Reading the interface of a nanobody against HP1

The target is HP1, or possibly one domain of it: MQIYYSDGFYIDDIHGEKIPAEAVAISQDKYIELLNGQAQGKQIISNKQGEPVLIELQPSPAHELNLDTLKWEISPEKQTVLLTEKRNRLIEQIDSHAATIYSTWTRFESEYRERQAAAEAYKSVNYEGDCSRYITDFAKRAGLNNKAATDLILVQAAGLEKLQVELANQRMRKYELKAHNLTLEQLQSIHDDIINKMDNLMEAYQNG

The starting design is a nanobody: EVQLVESGGGLVQAGGSLRLSCVASGITGLSDAMAWYRQPPGNERDWVATIEGDETGYADSVKGRFTVSRDNAKNTLYLQMNSLEPEDTATYYCWDYENDIWGQGTLVTVSS

Predicted starting complex, target first:
Amino acid sequence: MQIYYSDGFYIDDIHGEKIPAEAVAISQDKYIELLNGQAQGKQIISNKQGEPVLIELQPSPAHELNLDTLKWEISPEKQTVLLTEKRNRLIEQIDSHAATIYSTWTRFESEYRERQAAAEAYKSVNYEGDCSRYITDFAKRAGLNNKAATDLILVQAAGLEKLQVELANQRMRKYELKAHNLTLEQLQSIHDDIINKMDNLMEAYQNG
Amino acid sequence: EVQLVESGGGLVQAGGSLRLSCVASGITGLSDAMAWYRQPPGNERDWVATIEGDETGYADSVKGRFTVSRDNAKNTLYLQMNSLEPEDTATYYCWDYENDIWGQGTLVTVSS
Repeated sequence: MQIYYSDGFYIDDIHGEKIPAEAVAISQDKYIELLNGQAQGKQIISNKQGEPVLIELQPSPAHELNLDTLKWEISPEKQTVLLTEKRNRLIEQIDSHAATIYSTWTRFESEYRERQAAAEAYKSVNYEGDCSRYITDFAKRAGLNNKAATDLILVQAAGLEKLQVELANQRMRKYELKAHNLTLEQLQSIHDDIINKMDNLMEAYQNG
Repeated sequence: EVQLVESGGGLVQAGGSLRLSCVASGITGLSDAMAWYRQPPGNERDWVATIEGDETGYADSVKGRFTVSRDNAKNTLYLQMNSLEPEDTATYYCWDYENDIWGQGTLVTVSS
């Protein structure tokens, strides 16, 4: 019983002259090997000599089959492209994440500045004389006298300023991604640390 | 042709200060984003500080001790290093983002 391969298996006792002329004769041991590999989820292809061989399924769209080694590889050129694309995307994500956090207070930024300026002015005159409505309205809602309200406004303004400075510094860490010899995993790890620290800074500010 | 030349390195005792300079020579001034990196003996080059427009950023290990600044009229980038520690011992490099150009480095040695 002779077995042949040409985009499928043929047996001379069964298929006779219907066997393609280009079909390659294979041993019974090879036939069993190929069938066992298929059952395990591998695929059969013809090598450069027309002989059937087993290969793994393509691991990802970025992989190319090396017909000399019969292994799936990402070329050095394609690896460089993938690394560059990931680096750029992660840097953009860091900037976008910071912008999203900043949007939380930019809607009312002038109100926050005017209230802070009023508090600074009142403190600079030792809490004496006329007091801005920015302070007196805040004090009324908070159940505080004008001095205590002024001090609280300044504490809150300092807290927001500290948050803004710390977030800007975390955004500037995007330049860590431009260091030499970083892997895809290291790029992702640095990005994730930056994002986590931004989120932790925002969470601490909101809860304080 | 743009070249970056660092200077101001040397031997300093722990707790001391140094100011590094990076002078750009050639026809192009400093880029909007300029950075300092350092390479400790036997290690990879690490980011230290960046100035990008009006914003600055620092690695956690130097934050509060180091200050990056620039003088565009002199085409010079500065790194003021205060409260130096032995762990700050490294070769310090200036980096120009747009041109992807590095200086040759200046050695800082911090002794205990």

Residues are numbered sequentially along each chain, without an antibody numbering scheme. All structures and binding effects here are computed, and none is measured.

The nanobody sits on a target helix running through Glu166 to Lys178, and on the loop after it. Binder residues Ala33 (CDR1), Thr50 (CDR2), Trp95 and Tyr97 (CDR3) surround target Tyr175, and the last two also touch Lys178. From CDR2, Glu52 and Glu55 form salt bridges with target Arg171, Glu52 also pairs with Lys174, and the backbone of Tyr58 hydrogen-bonds to Asn169.

The framework takes part too. Its Trp47 lies against target Met172, Arg173, Tyr175 and Glu176, Tyr37 hydrogen-bonds to the Tyr175 backbone, and Trp102 touches His180. Binder Asp60 and Lys63 pair with target Lys197 and Glu166, respectively. Each variant is made from the running best and compared with it.

Variant 1. Looking at T50I, the predicted binding verdict is strongly unfavorable. Binder Thr50 rests against target Met172 and Tyr175, but with isoleucine the nanobody has no reliable placement. The edit replaces a hydroxyl with a larger hydrocarbon branch, so crowding or loss of polarity may be responsible. The starting design remains the running best.

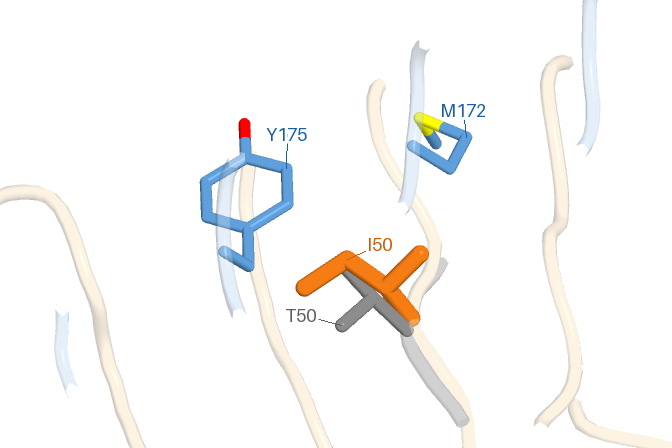
T50I beside target Met172 and Tyr175, with the old side chain gray, the new one orange and target residues blue. Throughout, dashed lines are the polar contacts of just the one model drawn; the discussion ignores those that don't recur across predictions.

Variant 2. Computed binding of the target improves after A33P. Proline in CDR1 keeps alanine's contact with target Tyr175, and framework Arg45 gains one with target His180. Proline restricts the backbone and offers a compact nonpolar surface, which may steady the loop against the aromatic ring. This variant becomes the running best.

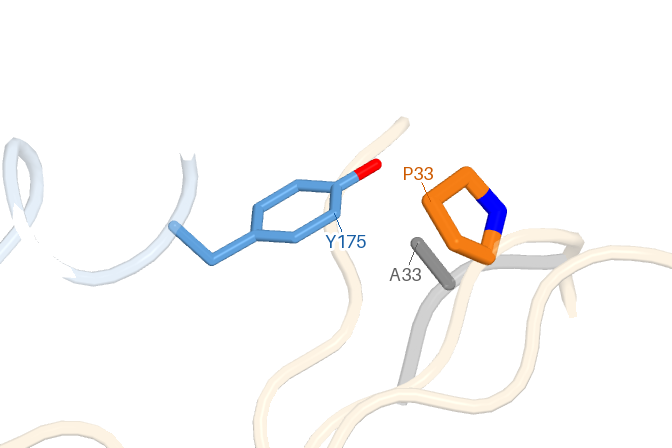
A33P beside target Tyr175.

Variant 3. When E52K is applied, the modelled hold on the target should weaken greatly. Binder Glu52 forms a salt bridge with target Arg171, and with lysine no dependable arrangement emerges. A positive charge facing Arg171 and nearby Lys174 probably turns attraction into repulsion. Glu52 stays.

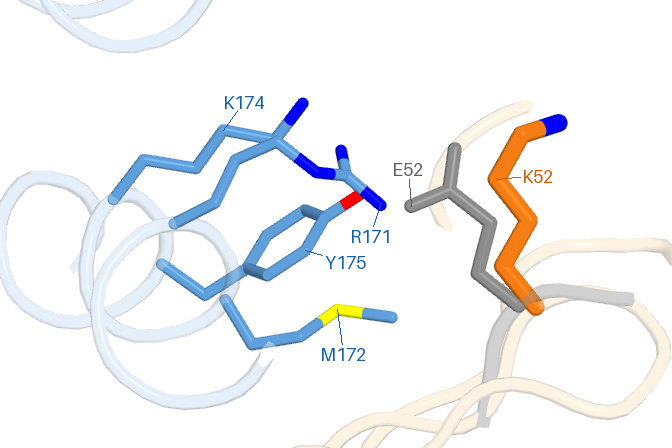
E52K laid onto the earlier design's pose, with target Arg171, Met172, Lys174 and Tyr175.

Variant 4. The edits are T50M and Y58Q, and the predicted hold is much looser. The complex becomes uncertain, so no new contacts can be read. Methionine may be too long for the space against target Met172 and Tyr175. Binder residue 58 bonds to target Asn169 through its backbone, which glutamine could also do, but its separate effect is unknown. Neither edit is kept.

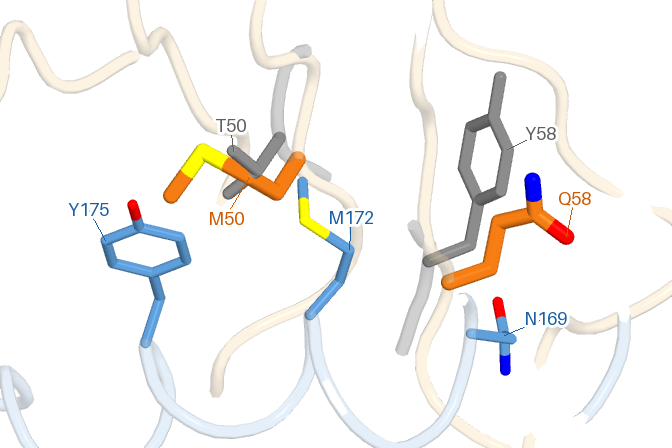
T50M and Y58Q with target Asn169, Met172 and Tyr175.

Variant 5. According to the model, T50Y with Y58L likely diminishes binding greatly. Again the nanobody finds no convincing position. An aromatic ring at binder position 50 plausibly crowds target Met172 and Tyr175, although the simultaneous loss of the ring at 58, beside target Asn169, may also matter. The running best stands.

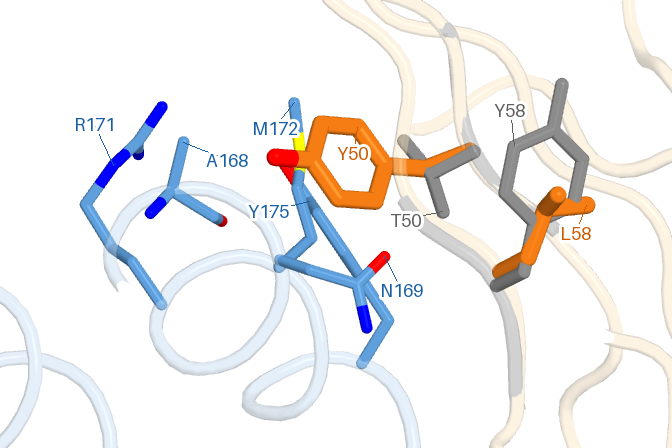
T50Y and Y58L laid onto the earlier design's pose, with target residues including Asn169, Met172 and Tyr175.

Variant 6. For T50I, now on the Pro33 background, the computed verdict is strongly unfavorable. Threonine's contacts with target Met172 and Tyr175 give way to an unresolved interface, as in variant 1. Proline in CDR1 evidently does not make isoleucine acceptable here, and Thr50 stays.

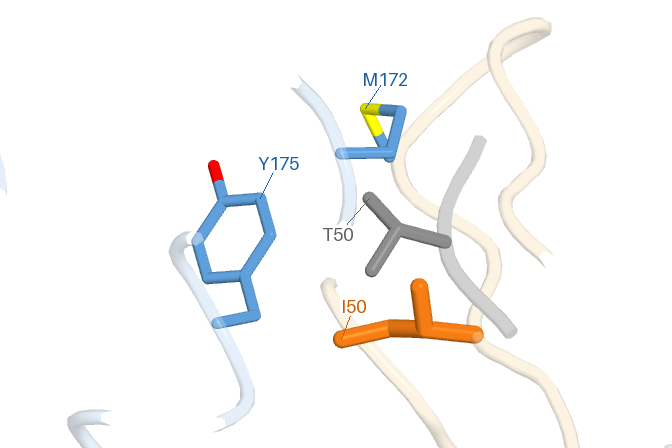
T50I beside target Met172 and Tyr175.

Variant 7. Predicted binding deteriorates sharply after P33A and G57F, with no trustworthy placement. The first edit restores the original alanine beside target Tyr175, so this variant differs from the starting design only by G57F. Binder Gly57, in CDR2, just grazes target Asn169 and Met172. Phenylalanine may not fit there, or the loop may need glycine's backbone freedom. Both edits are dropped.

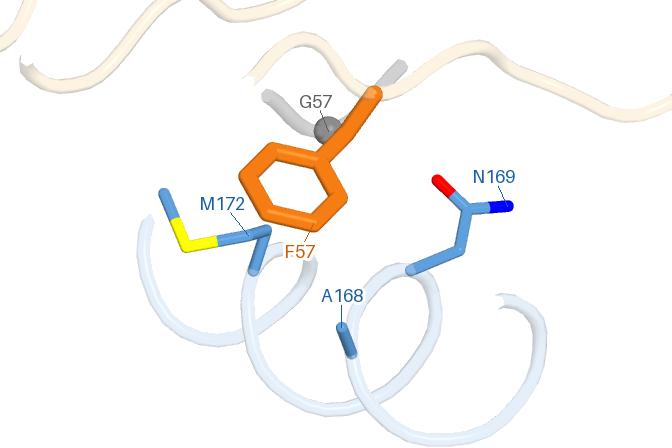
G57F with target Ala168, Asn169 and Met172.

Variant 8. With P33L and N99H applied, the hold on the target is expected to weaken greatly. The model cannot settle on a complex. Binder Pro33 lies against target Tyr175, whereas Asn99 in CDR3 has no consistent contact. That makes leucine's bulk the more obvious suspect, though the pair does not prove it. Neither edit goes forward.

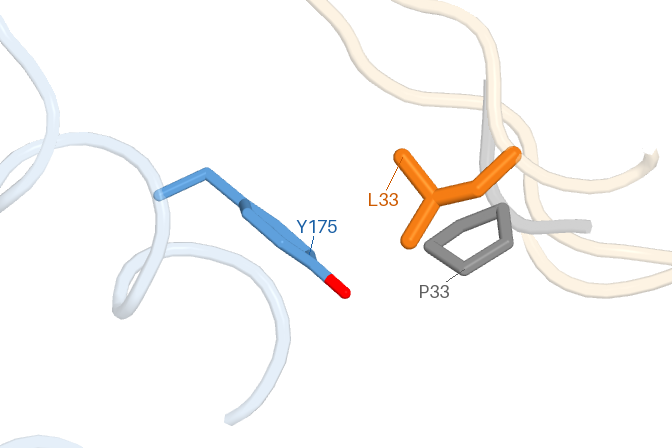
P33L beside target Tyr175.

Variant 9. The edits are T50S and E98K, and the predicted hold is tighter. Serine keeps the contact with target Tyr175 but gives up threonine's packing against Met172. Binder Glu55 gains contact with target Ala168, while the bridge from binder Asp60 to target Lys197 disappears. Removing a methyl group may let CDR2 settle differently on the helix. Position 98 in CDR3 makes no lasting contact either way, yet its charge reversal could contribute. Both edits enter the running best.

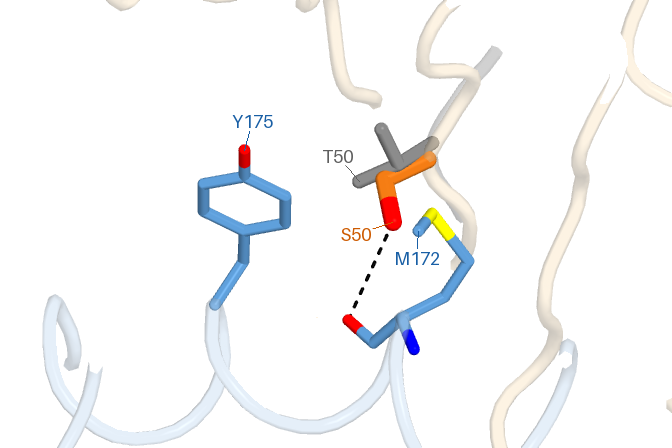
T50S beside target Met172 and Tyr175.

Variant 10. The model suggests that P33A with E52D greatly diminishes binding. Binder Glu52 bridges to target Arg171 and Lys174, touches Met172 and hydrogen-bonds to Tyr175. Aspartate has the same charge but is one carbon shorter, and may not reach these partners. Proline's contact with Tyr175 is altered too, and with no reliable complex to inspect, the effects cannot be separated. The running best is unchanged.

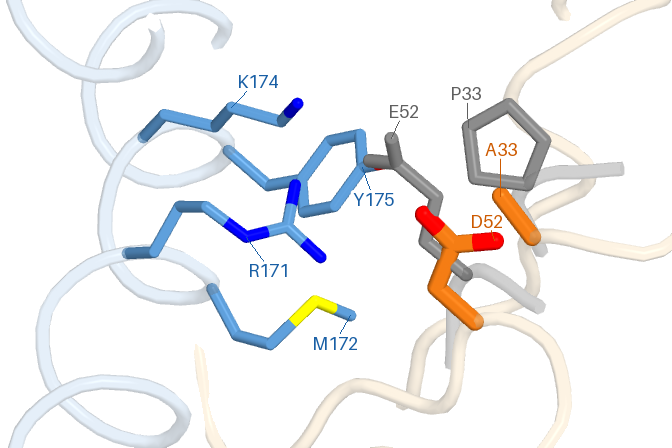
P33A and E52D with target Arg171, Met172, Lys174 and Tyr175.

Variant 11. Looking at S50T with E52D, the predicted verdict is strongly unfavorable. Here the contacts can be read. Binder Asp52 touches only target Met172, losing both salt bridges and the hydrogen bond to Tyr175. Thr50 regains Met172 and the Asp60 bridge to target Lys197 returns, but binder Glu55 loses Ala168 and Trp95 loses Tyr175. Since earlier designs accommodate Thr50, aspartate's short reach probably explains much of the decline. Ser50 and Glu52 stay.

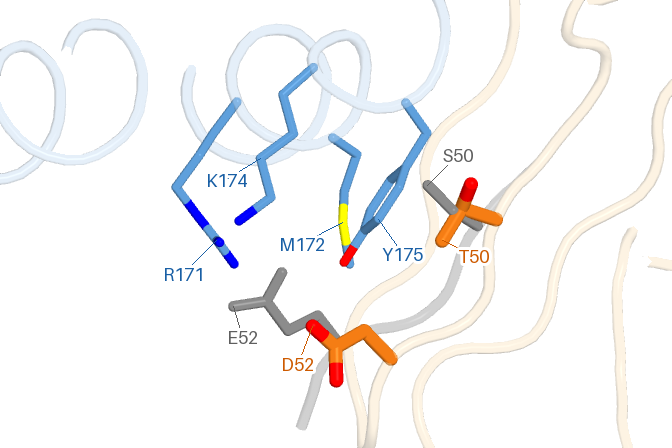
S50T and E52D with target Arg171, Met172, Lys174 and Tyr175.

Variant 12. Modelled binding improves after D32Y and Y97D. Binder position 32 in CDR1 has no regular target contact before or after. In CDR3, Tyr97 packs against target Tyr175, whereas Asp97 only brushes Tyr175 and Lys178. Framework Glu44 gains contact with target Asn181. An acid near Lys178 could help, but no salt bridge appears, and the contacts do not clearly explain the gain. Both edits join the running best, in which Ser50 also hydrogen-bonds to the backbone of target Met172.

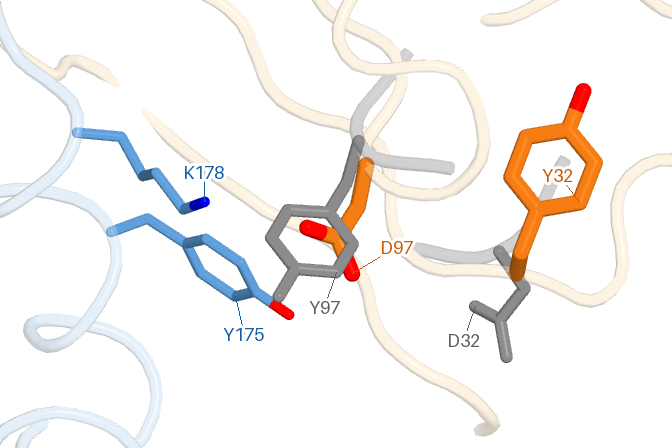
D32Y and Y97D with target Tyr175 and Lys178.

Variant 13. When P33I is applied, predicted binding weakens. Isoleucine still touches target Tyr175, but binder Ser50 loses its hydrogen bond to the Met172 backbone. The larger side chain may shift the nanobody enough to break that bond, so an edit can keep its own contact and still cost another. Pro33 stays.

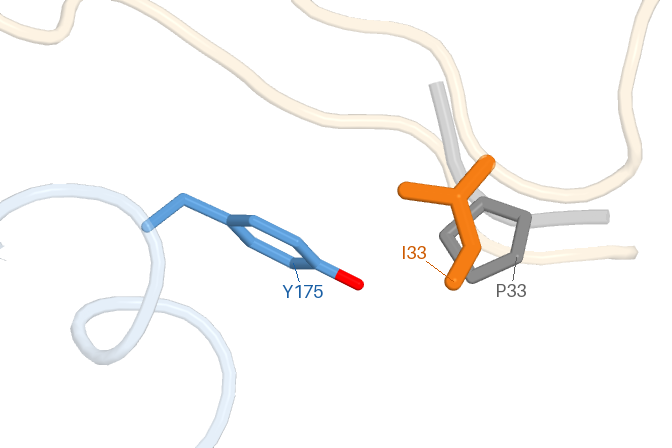
P33I beside target Tyr175.

Variant 14. The edits are S50I and G57P, and the computed hold is far looser, with no well-defined complex. Isoleucine lacks the hydroxyl that lets binder Ser50 bond to the target Met172 backbone, and it adds bulk beside Tyr175. Proline constrains CDR2 where glycine skims target Asn169 and Met172. Either could be disruptive, and neither is kept.

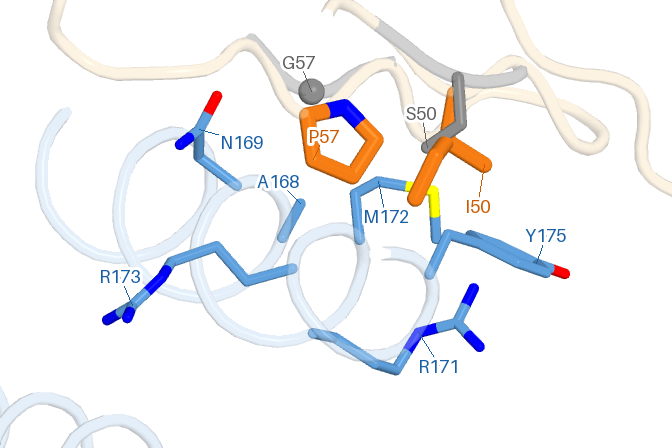
S50I and G57P laid onto the earlier design's pose, with target residues including Asn169, Met172 and Tyr175.

Variant 15. From what the model says, E52V with T56D likely diminishes binding greatly. No credible placement remains. Valine at binder position 52 can neither pair with target Arg171 and Lys174 nor hydrogen-bond to Tyr175 through its side chain. Neighboring Thr56 only lightly touches target Ala168, Asn169 and Met172, and an acid there evidently does not compensate. Both edits are discarded.

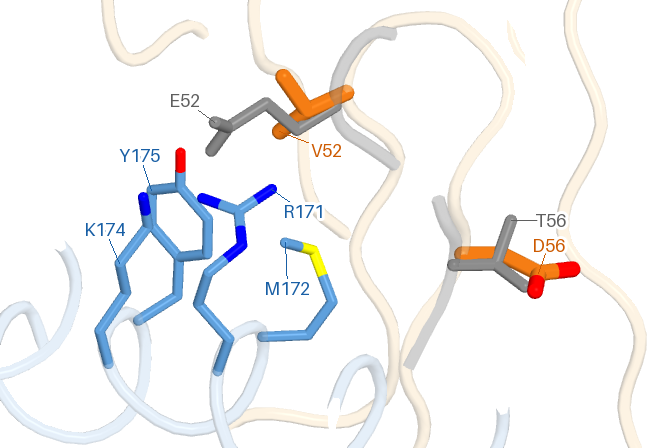
E52V and T56D laid onto the earlier design's pose, with target Arg171, Met172, Lys174 and Tyr175.

Variant 16. For P33I with G57L, the predicted verdict is strongly unfavorable. P33I alone preserves the complex and its contact with target Tyr175, but adding G57L leaves the position of the nanobody uncertain. This points to binder Gly57, whose faint contact with target Asn169 and Met172 need not mean there is room to fill. The running best stands.

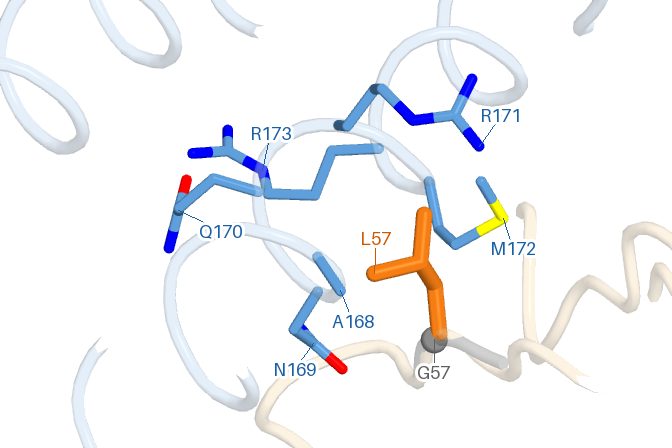
G57L laid onto the earlier design's pose, with target residues including Ala168, Asn169 and Met172.

Variant 17. Computed binding deteriorates sharply after E55I and G57N, and the interface can no longer be placed reliably. Binder Glu55 lies against target Ala168 and Met172 and pairs with Arg171. Isoleucine might pack but cannot supply the charge, while asparagine adds a side chain at the sensitive position 57. Their shares are unknown, and neither edit is retained.

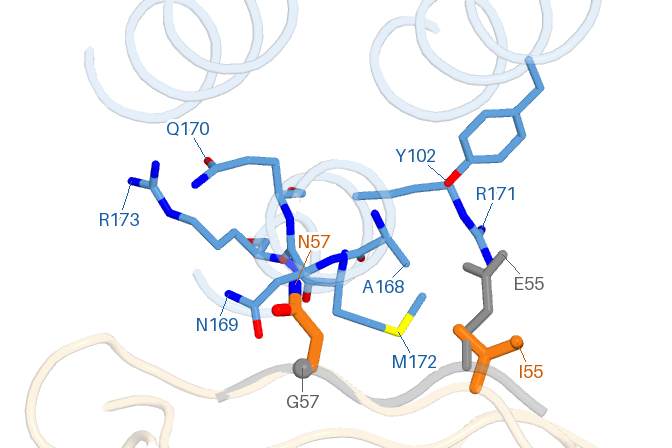
E55I and G57N laid onto the earlier design's pose, with target residues including Ala168, Asn169, Arg171 and Met172.

Variant 18. With P33M applied, the modelled hold should weaken greatly. Like isoleucine, methionine keeps contact with target Tyr175 while binder Ser50 loses its bond to the Met172 backbone. This again suggests a need for a compact residue, although the contacts do not explain why methionine fares worse. Pro33 stays.

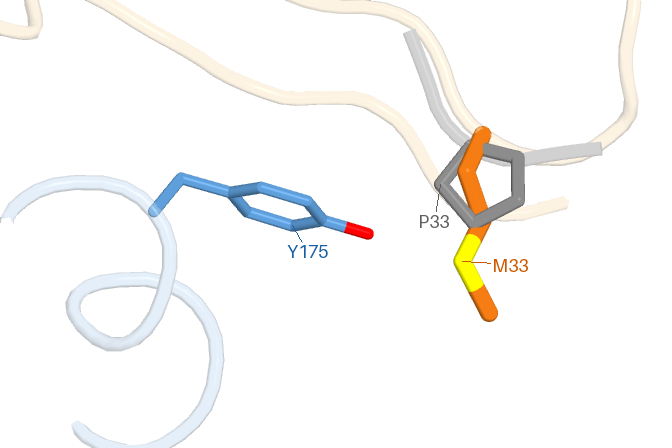
P33M beside target Tyr175.

The overall best is variant 12, carrying D32Y, A33P, T50S, Y97D and E98K. Its interface is modelled with confidence, and it is predicted to bind far better than the starting design.

Its sequence is: EVQLVESGGGLVQAGGSLRLSCVASGITGLSYPMAWYRQPPGNERDWVASIEGDETGYADSVKGRFTVSRDNAKNTLYLQMNSLEPEDTATYYCWDDKNDIWGQGTLVTVSS

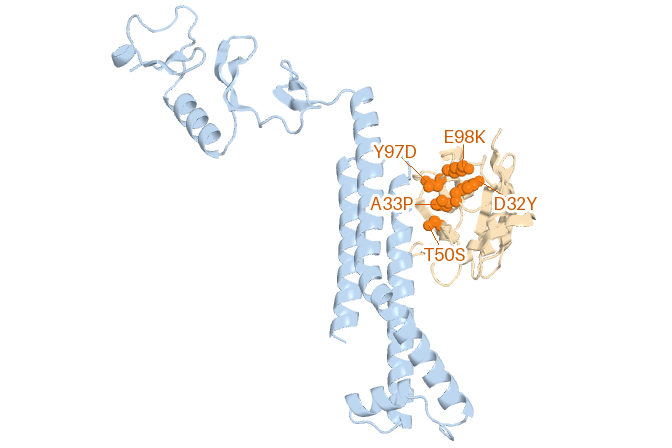
The whole final complex, with the target pale blue, the binder pale orange and side chains that differ from the start as orange spheres.

What this target wants, according to the predictions, is a close fit around its Tyr175 and Met172, with acids facing its Arg171 and Lys174. On the binder, they favor compact proline at 33, a small hydroxyl-bearing residue at 50, glycine at 57 and glutamate at 52, where both charge and reach appear to matter. Glu55 supplies a second bridge to target Arg171. Tyr32, Asp97 and Lys98 belong to the favored design, but none is tested alone.

Binder Tyr37, Trp47 and Trp95 provide aromatic side chains around target Tyr175. At the edges, binder Glu44, Arg45 and Lys63 meet target Asn181, His180 and Glu166, respectively, and the Tyr58 backbone bonds to Asn169. These contacts describe the model, without separate tests of their importance. The predictions argue against bulky side chains at binder positions 33 and 50, against replacing Gly57, and against shortening, neutralizing or reversing the acid at 52.